# Edits to a minibinder against S-adenosylmethionine decarboxylase proenzyme

The starting design was a 90-residue minibinder that laid a strand along the edge of a target sheet and rested its second helix on the sheet's face. The target was S-adenosylmethionine decarboxylase proenzyme from unclassified Elusimicrobiota, possibly a single domain of it.

Target sequence: MKALGQHLILELYGCSAAALSSVTKVQDAMLKAARAADATIIDSIFHHFKPYGVSGVVVIAESHFAIHTWPEHRYASLDLYTCGEKTRPWQAFKVVKKIFKSTHFSVMKMERGLLPK

Starting design: SKNMERYKKKLEEILEELRKSKNLSKKEAEFKAFQLGLDFLAIVRAYMLDRGMTEKEQEIFKKISEETADALNEFAKKNGLNFELEMDLS

In silico complex, binder last:
């Protein structure tokens, strides 16, 4: 059985509220994370939503990285989905944890797209 | 607190569901791990955002959440899944 992709569902706690509320900082962090994962970036969209959070997506060649932040809770939820064995989503996790200065986390990692017939 | 009892009960429900989950195909086991993993993350999130926990309650939650994560990871390993929960809670 061969997996088509890896999926990290990542919860970051104790983050810098200032970093989580900045569209430019969140965008920069997510692009750096995608590069650290050895992903090929296609496009990205990031914007504010009320009251203080940032929501964004980086489209990569075969998948996506997504984030939503709650600066008022110092909390961010990330979806890091990559395809193929060449990408390294754990490296993306390390980058965002460092940039957002997260003190605590939980993460679920699983392979997805197990090929049935 | 009453929230702690709720979190503990929900984690124990995951443990019981894992004990009941035997003789699954790999596809069934993958779905079960994904479902229970999402439930686990949601419980941890509710705990982490809750500001009313005492130090004793925090210690209790850390112990049962670690036990639950270990049980899910062992379930995944026994079923040949590439699945892992990892966490660092205070």
């Amino acid at each position: 059985m061969k997996a088509l992709g890896q999926h990290l569902i990542l919860e970051l706690y104790g983050c810098s509220a200032a970093a989580l509320s900045s569209v430019t900082k969140v965008q920069d962090a997510m692009l750096k994370a995608a590069r650290a994962a050895d992903a090929t970036i296609i496009d990205s969209i990031f914007h504010h939503f009320k009251p203080y959070g940032v929501s964004g997506v980086v489209v990569i060649a075969e998948s996506h990285f997504a984030i939503h932040t709650w600066p008022e809770h110092r909390y961010a939820s990330l979806d890091l989905y990559t395809c193929g064995e060449k990408t390294r989503p754990w490296q993306a996790f390390k980058v965002v944890k460092k940039i957002f200065k997260s003190t605590h986390f939980s993460v679920m990692k699983m392979e997805r797209g197990l090929l049935p017939k | 607190s009453k929230n702690m009892e709720r979190y503990k009960k929900k984690l124990e429900e995951i443990l019981e569901e894992l004990r009941k989950s035997k003789n699954l195909s790999k596809k069934e086991a993958e779905f079960k791990a994904f479902q229970l993993g999402l439930d686990f993350l949601a419980i941890v999130r509710a705990y982490m955002l809750d500001r009313g926990m005492t130090e004793k309650e925090q210690e209790i939650f850390k112990k049962i959440s670690e036990e639950t994560a270990d049980a899910l990871n062992e379930f995944a390993k026994k079923n040949g899944l590439n699945f892992e929960l990892e966490m660092d809670l205070s």

Binder E84, E86 and D88 paired through backbone hydrogen bonds with target K109, V107 and F105. Helix 2 stretched from target L114, across M110 and M108, to E11, Y13 and H104. All structures and binding outcomes here came from computation, and none was measured. Each design was built on the best one so far, the incumbent, and compared with it.

## E84R

Applied to the incumbent, E84R was predicted to disfavor binding strongly. The strand glutamate had shared a backbone hydrogen bond with target K109, whereas arginine only grazed target V107, M108 and K109, and the binder shifted. Repulsion between arginine and lysine may have disturbed the strand pairing.

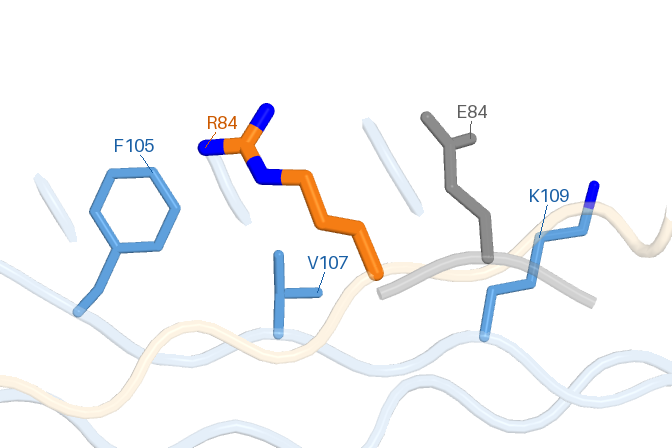
E84R beside target F105, V107 and K109, with the old side chain gray, the new one orange and target residues blue. Only one of the repeated predictions is pictured each time, with dashes for its possible hydrogen bonds; the discussion ignores those that don't recur across predictions.

## S90N

S90N came out behind the incumbent in predicted binding. Both serine and asparagine at the binder's C-terminus made a backbone hydrogen bond to target H104, so the contacts did not explain the decline.

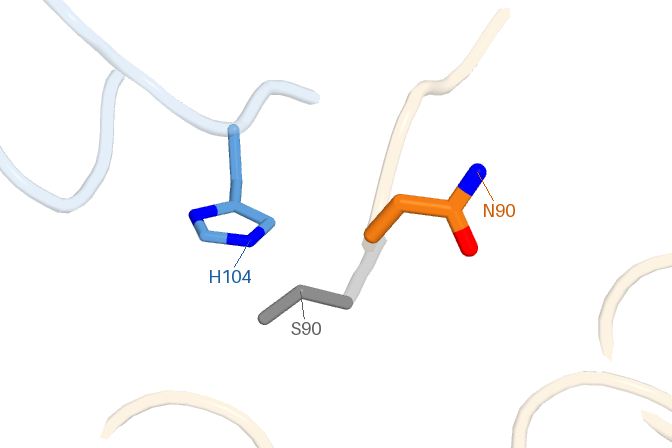
S90N beside target H104.

## M48L

Set against the incumbent, the M48L design showed far inferior computed binding. The helix 2 methionine had lain against target Y13 and H104, and with leucine the binder could not be placed reliably. A long, flexible side chain may fit these rings better than a shorter, branched one.

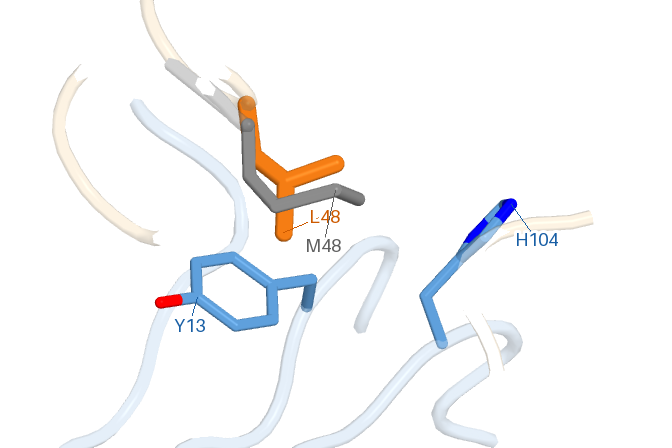
M48L with target Y13 and H104.

## E30N

With E30N, the incumbent was roughly matched as a predicted binder. Asparagine preserved this helix 2 position's contact with target L114, while other contacts came and went across the interface. The negative charge appeared dispensable, but the edit was not retained.

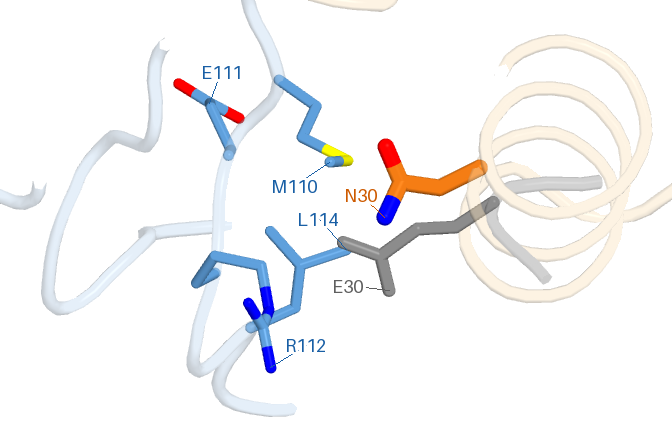
E30N near target M110, E111, R112 and L114.

## M48L and S90G

Together, M48L and S90G strongly disfavored modelled binding. Leucine touched target Y13 but no longer H104. The terminal glycine scarcely reached that histidine, whose hydrogen bond passed to the backbone of binder L89. M48L had been very costly alone, so it could have accounted for the loss.

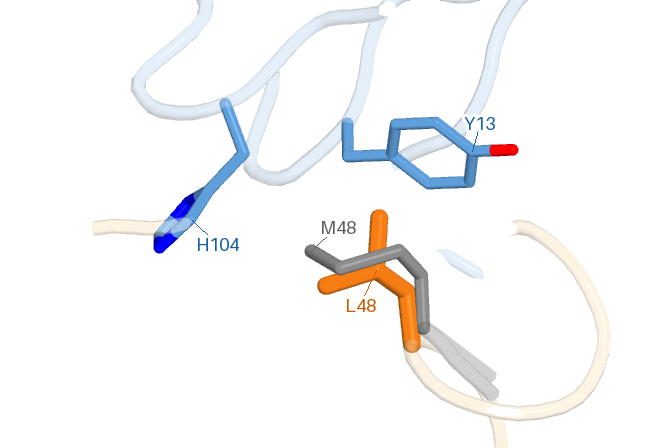
The M48L edit of this pair, beside target Y13 and H104.

## F34H

F34H came out about level with the incumbent in predicted binding and was not kept. Phenylalanine on helix 2 had covered target M108 and M110, while histidine reached only M110. A smaller, more polar ring seemed sufficient, perhaps because other binder residues still covered target M108.

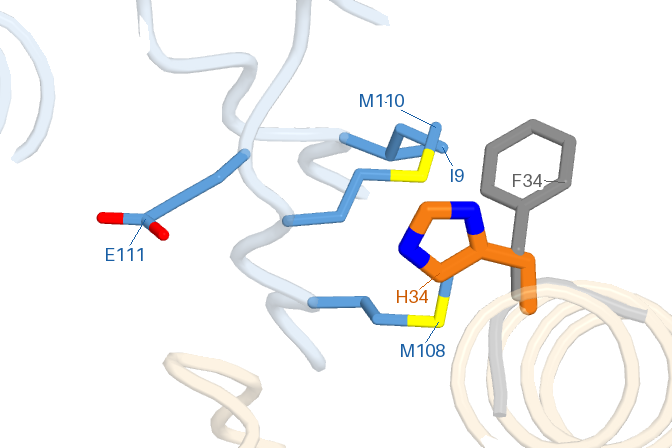
F34H among target I9, M108, M110 and E111.

## R45E

Computed binding of the R45E design was far inferior to the incumbent's. From helix 2, arginine had formed a salt bridge with target E11, leaned against target Y13 and Y75, and hydrogen-bonded to the latter. Glutamate still touched that tyrosine but brought a negative charge close to target E11, probably replacing attraction with repulsion.

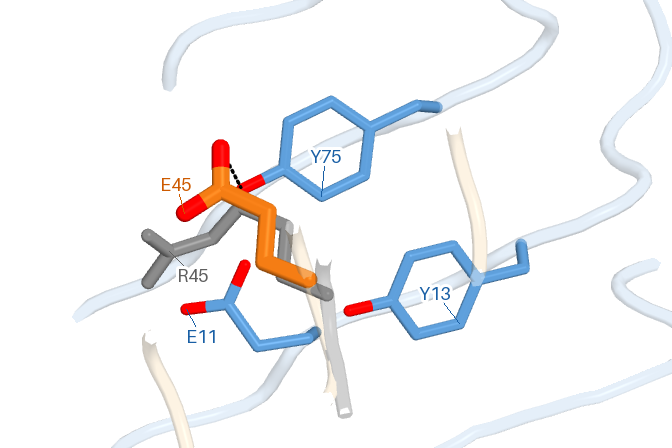
R45E facing target E11, Y13 and Y75.

## L15V

L15V left the incumbent as much the better predicted binder. This helix 1 leucine had no persistent target contact, and the valine design yielded no dependable binding geometry. A smaller, beta-branched residue may have weakened the binder's own fold, though the contacts offered no explanation.

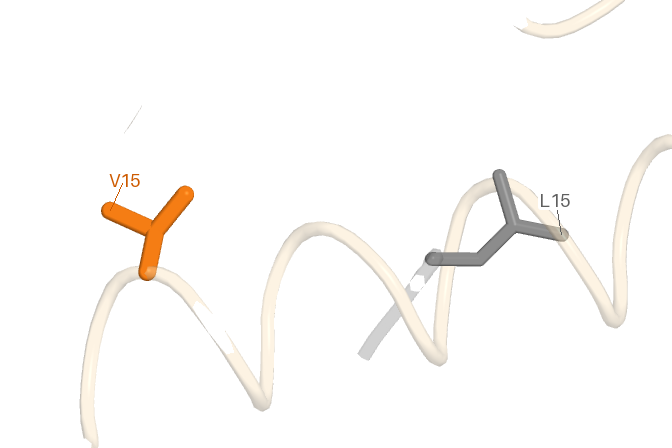
L15V overlaid on the earlier design's pose, with no target residue near enough to draw.

## L85I and E86I

Applied together, L85I and E86I favored predicted binding, and this design became the incumbent. On the strand, position 85 still touched target M108. I86 kept the backbone bond to target V107 and the contact with target W90, but lost target F105. Elsewhere, binder L49 gained target Y75. A hydrophobic side chain may suit the tryptophan better than a carboxylate, but neither edit was tested alone.

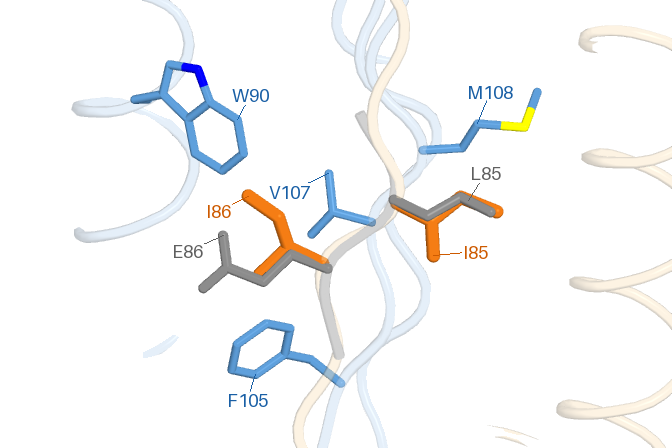
L85I and E86I alongside target W90, F105, V107 and M108.

## M48R and I85F

M48R with I85F fell far behind the new incumbent in modelled binding. Arginine stayed against target Y13 and H104 and hydrogen-bonded to the histidine, while phenylalanine reached target S106 as well as M108. Binder L49, however, lost target Y13. Either a partly buried charge or crowding at the strand could have outweighed the added contacts.

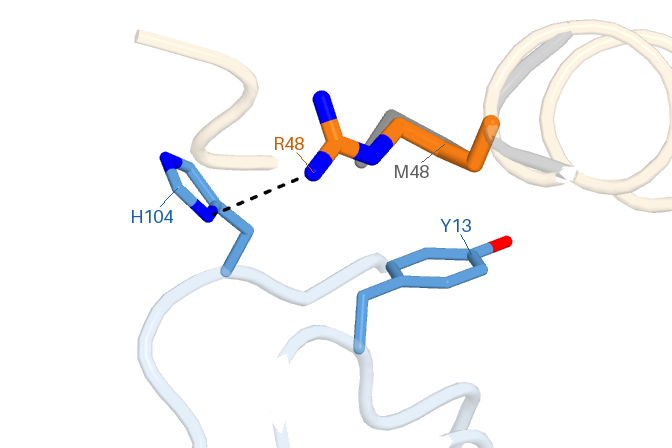
M48R beside target Y13 and H104.

## S65A

The S65A design was nearly indistinguishable from the incumbent in predicted binding and was not adopted. Neither residue at this helix 3 position engaged the target consistently, although binder R45 regained contact with target Y13.

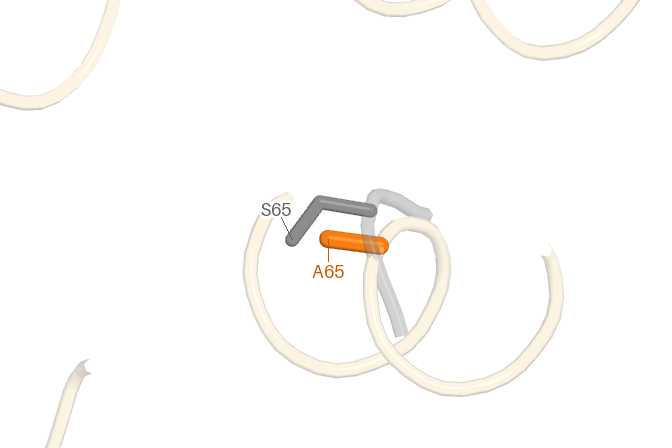
S65A, with no target residue close enough to show.

## N82K

With N82K, the incumbent was outperformed as a predicted binder, and the edit was carried forward. In the loop before the strand, lysine kept the backbone pairing and contact with target E111 but gave up asparagine's additional hydrogen bond to it. Attraction to the glutamate's negative charge may have helped, although no salt bridge was modelled.

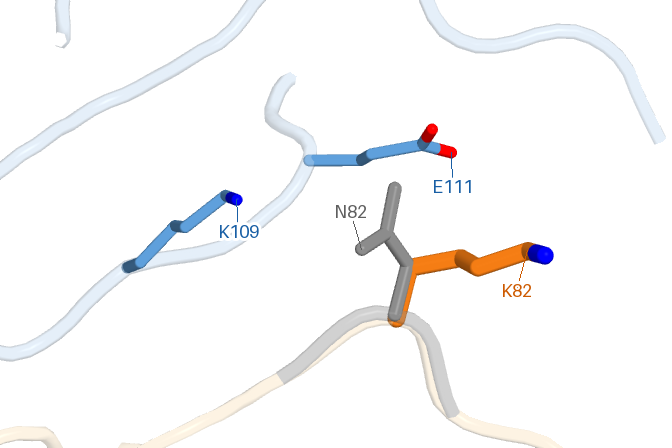
N82K near target K109 and E111.

## I85M and M87I

I85M with M87I was predicted to be roughly binding-neutral and was not retained. Position 85 still met target M108, and position 87 still met target S106. These strand positions appeared to accept an exchange of similarly sized hydrophobic residues.

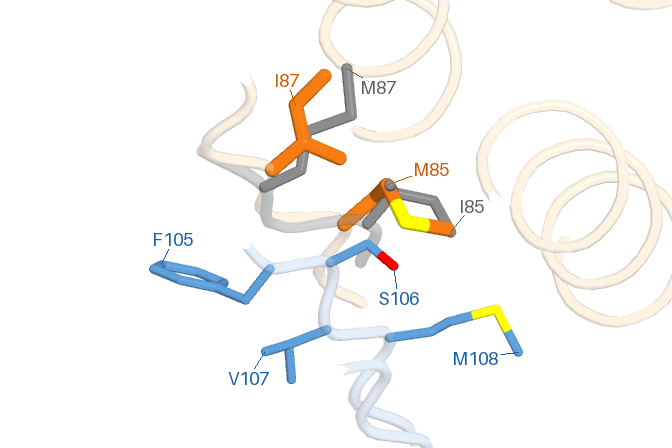
I85M and M87I along target F105, S106, V107 and M108.

## I60E

I60E finished about level with the incumbent in computed binding and was set aside. Neither side chain made lasting contact with the target from helix 3, which probably explained why the new charge mattered little.

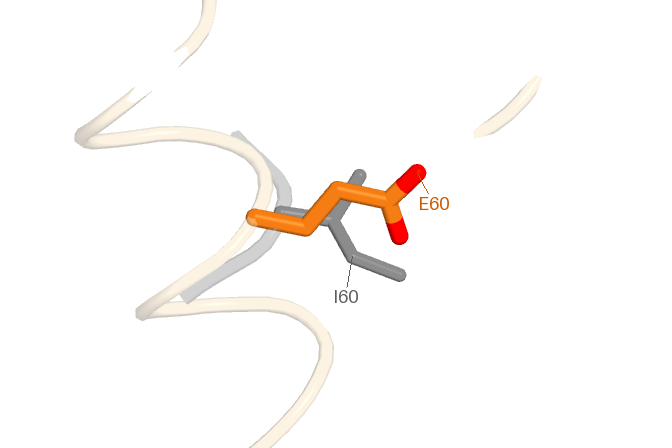
I60E, with no target residue within drawing range.

## L38I and F83Q

Against the incumbent, the design with L38I and F83Q showed far inferior predicted binding. Both positions, on helix 2 and the strand respectively, still touched target M108, but binder K82 lost its backbone bond to target E111. A polar glutamine may be a poor replacement for an aromatic ring against methionine.

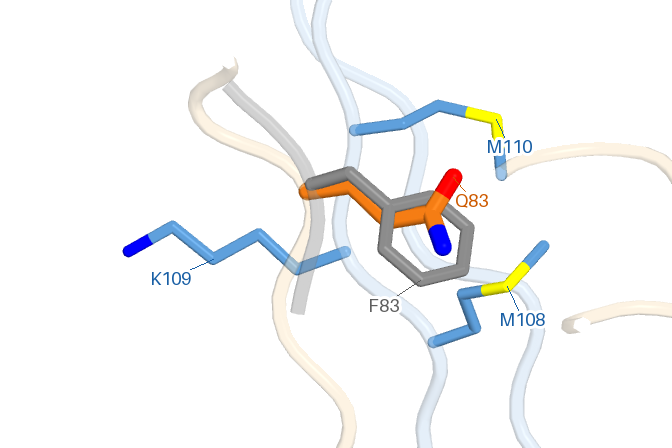
F83Q beside target M108, K109 and M110.

## L38I

L38I alone roughly matched the incumbent as a predicted binder and was not kept. Isoleucine contacted target M108 as leucine had. This pointed to F83Q, alone or in combination, as the source of the preceding loss.

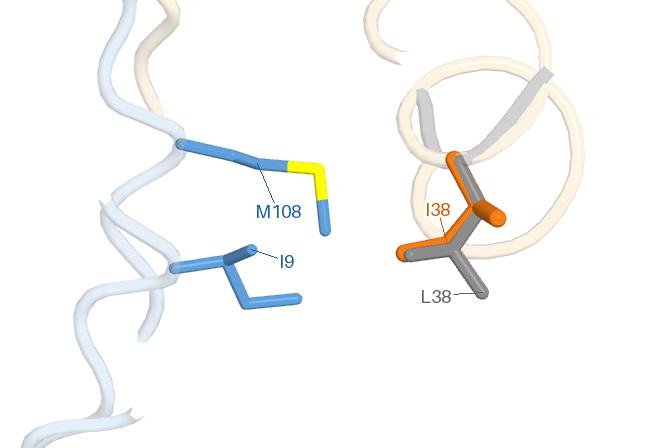
L38I near target I9 and M108.

## L41V and M48F

Applied to the incumbent, L41V and M48F disfavored computed binding. On helix 2, valine kept target M108 but exchanged the hydrophobic target I9 for the charged E11. Phenylalanine retained target Y13 and H104, while binder L49 lost that tyrosine and K82 lost its backbone bond to target E111. Either the shorter side chain or the rigid ring could have been responsible.

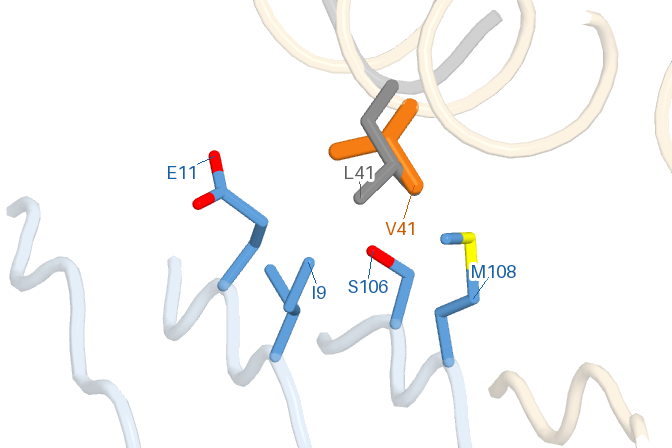
L41V among target I9, E11, S106 and M108.

## M48Q and D88Y

M48Q with D88Y came out far behind the incumbent in predicted binding. Glutamine touched target Y13 and replaced close packing against target H104 with a hydrogen bond. Tyrosine preserved the strand's pairing with target F105 and also leaned on H104. Binder L49 lost target Y13, and binder S90 lost its bond to the histidine. The edits' effects could not be separated.

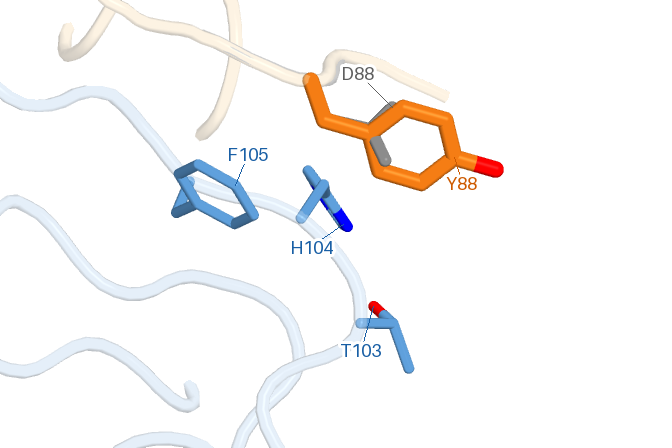
D88Y beside target T103, H104 and F105.

## L49V

Modelled binding of the L49V design was inferior to the incumbent's. Leucine on helix 2 had reached target Y13, H73 and Y75, whereas valine met only H73. It was probably too short to cover the tyrosines.

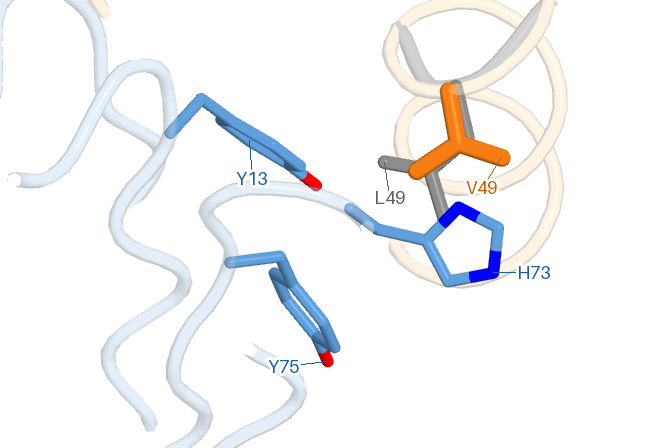
L49V facing target Y13, H73 and Y75.

## The final design: N82K, L85I and E86I

The best design overall carried N82K, L85I and E86I. It was predicted to bind better than the starting design, with a confidently modelled interface.

Final design: SKNMERYKKKLEEILEELRKSKNLSKKEAEFKAFQLGLDFLAIVRAYMLDRGMTEKEQEIFKKISEETADALNEFAKKNGLKFEIIMDLS

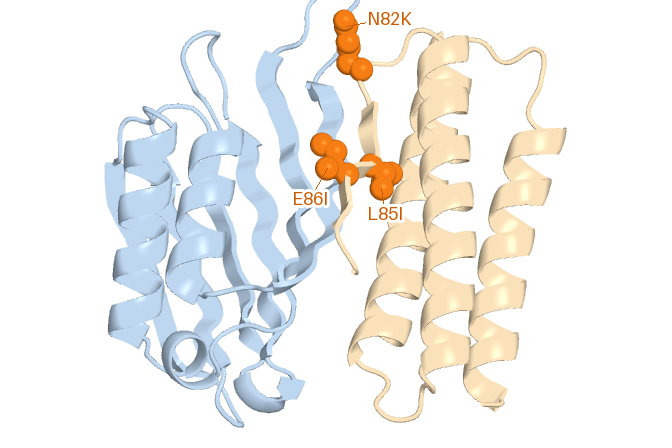
The whole final complex, with the target pale blue, the binder pale orange and side chains that differ from the start as orange spheres.

## What this target wants from a binder

The predictions favored backbone pairing from binder positions 82 to 88 along target E111 to F105. They preferred lysine at 82 near target E111, phenylalanine at 83 against target M108, and glutamate over arginine at 84 beside target K109. Isoleucines at 85 and 86 were favored as a pair, next to target M108 and W90.

On helix 2, the predictions favored arginine at 45 for target E11, methionine at 48 against target Y13 and H104, and leucine at 49 to reach the target's tyrosines. Every design that replaced M48 lost ground, although only leucine was tested alone. Binder positions 30, 34, 38, 60 and 65 tolerated the edits tried.

By these predictions, the things to avoid were like charges near target E11 or K109, a polar residue at binder position 83, asparagine at 90, and valine in place of leucine at 49 or, away from the interface, at 15.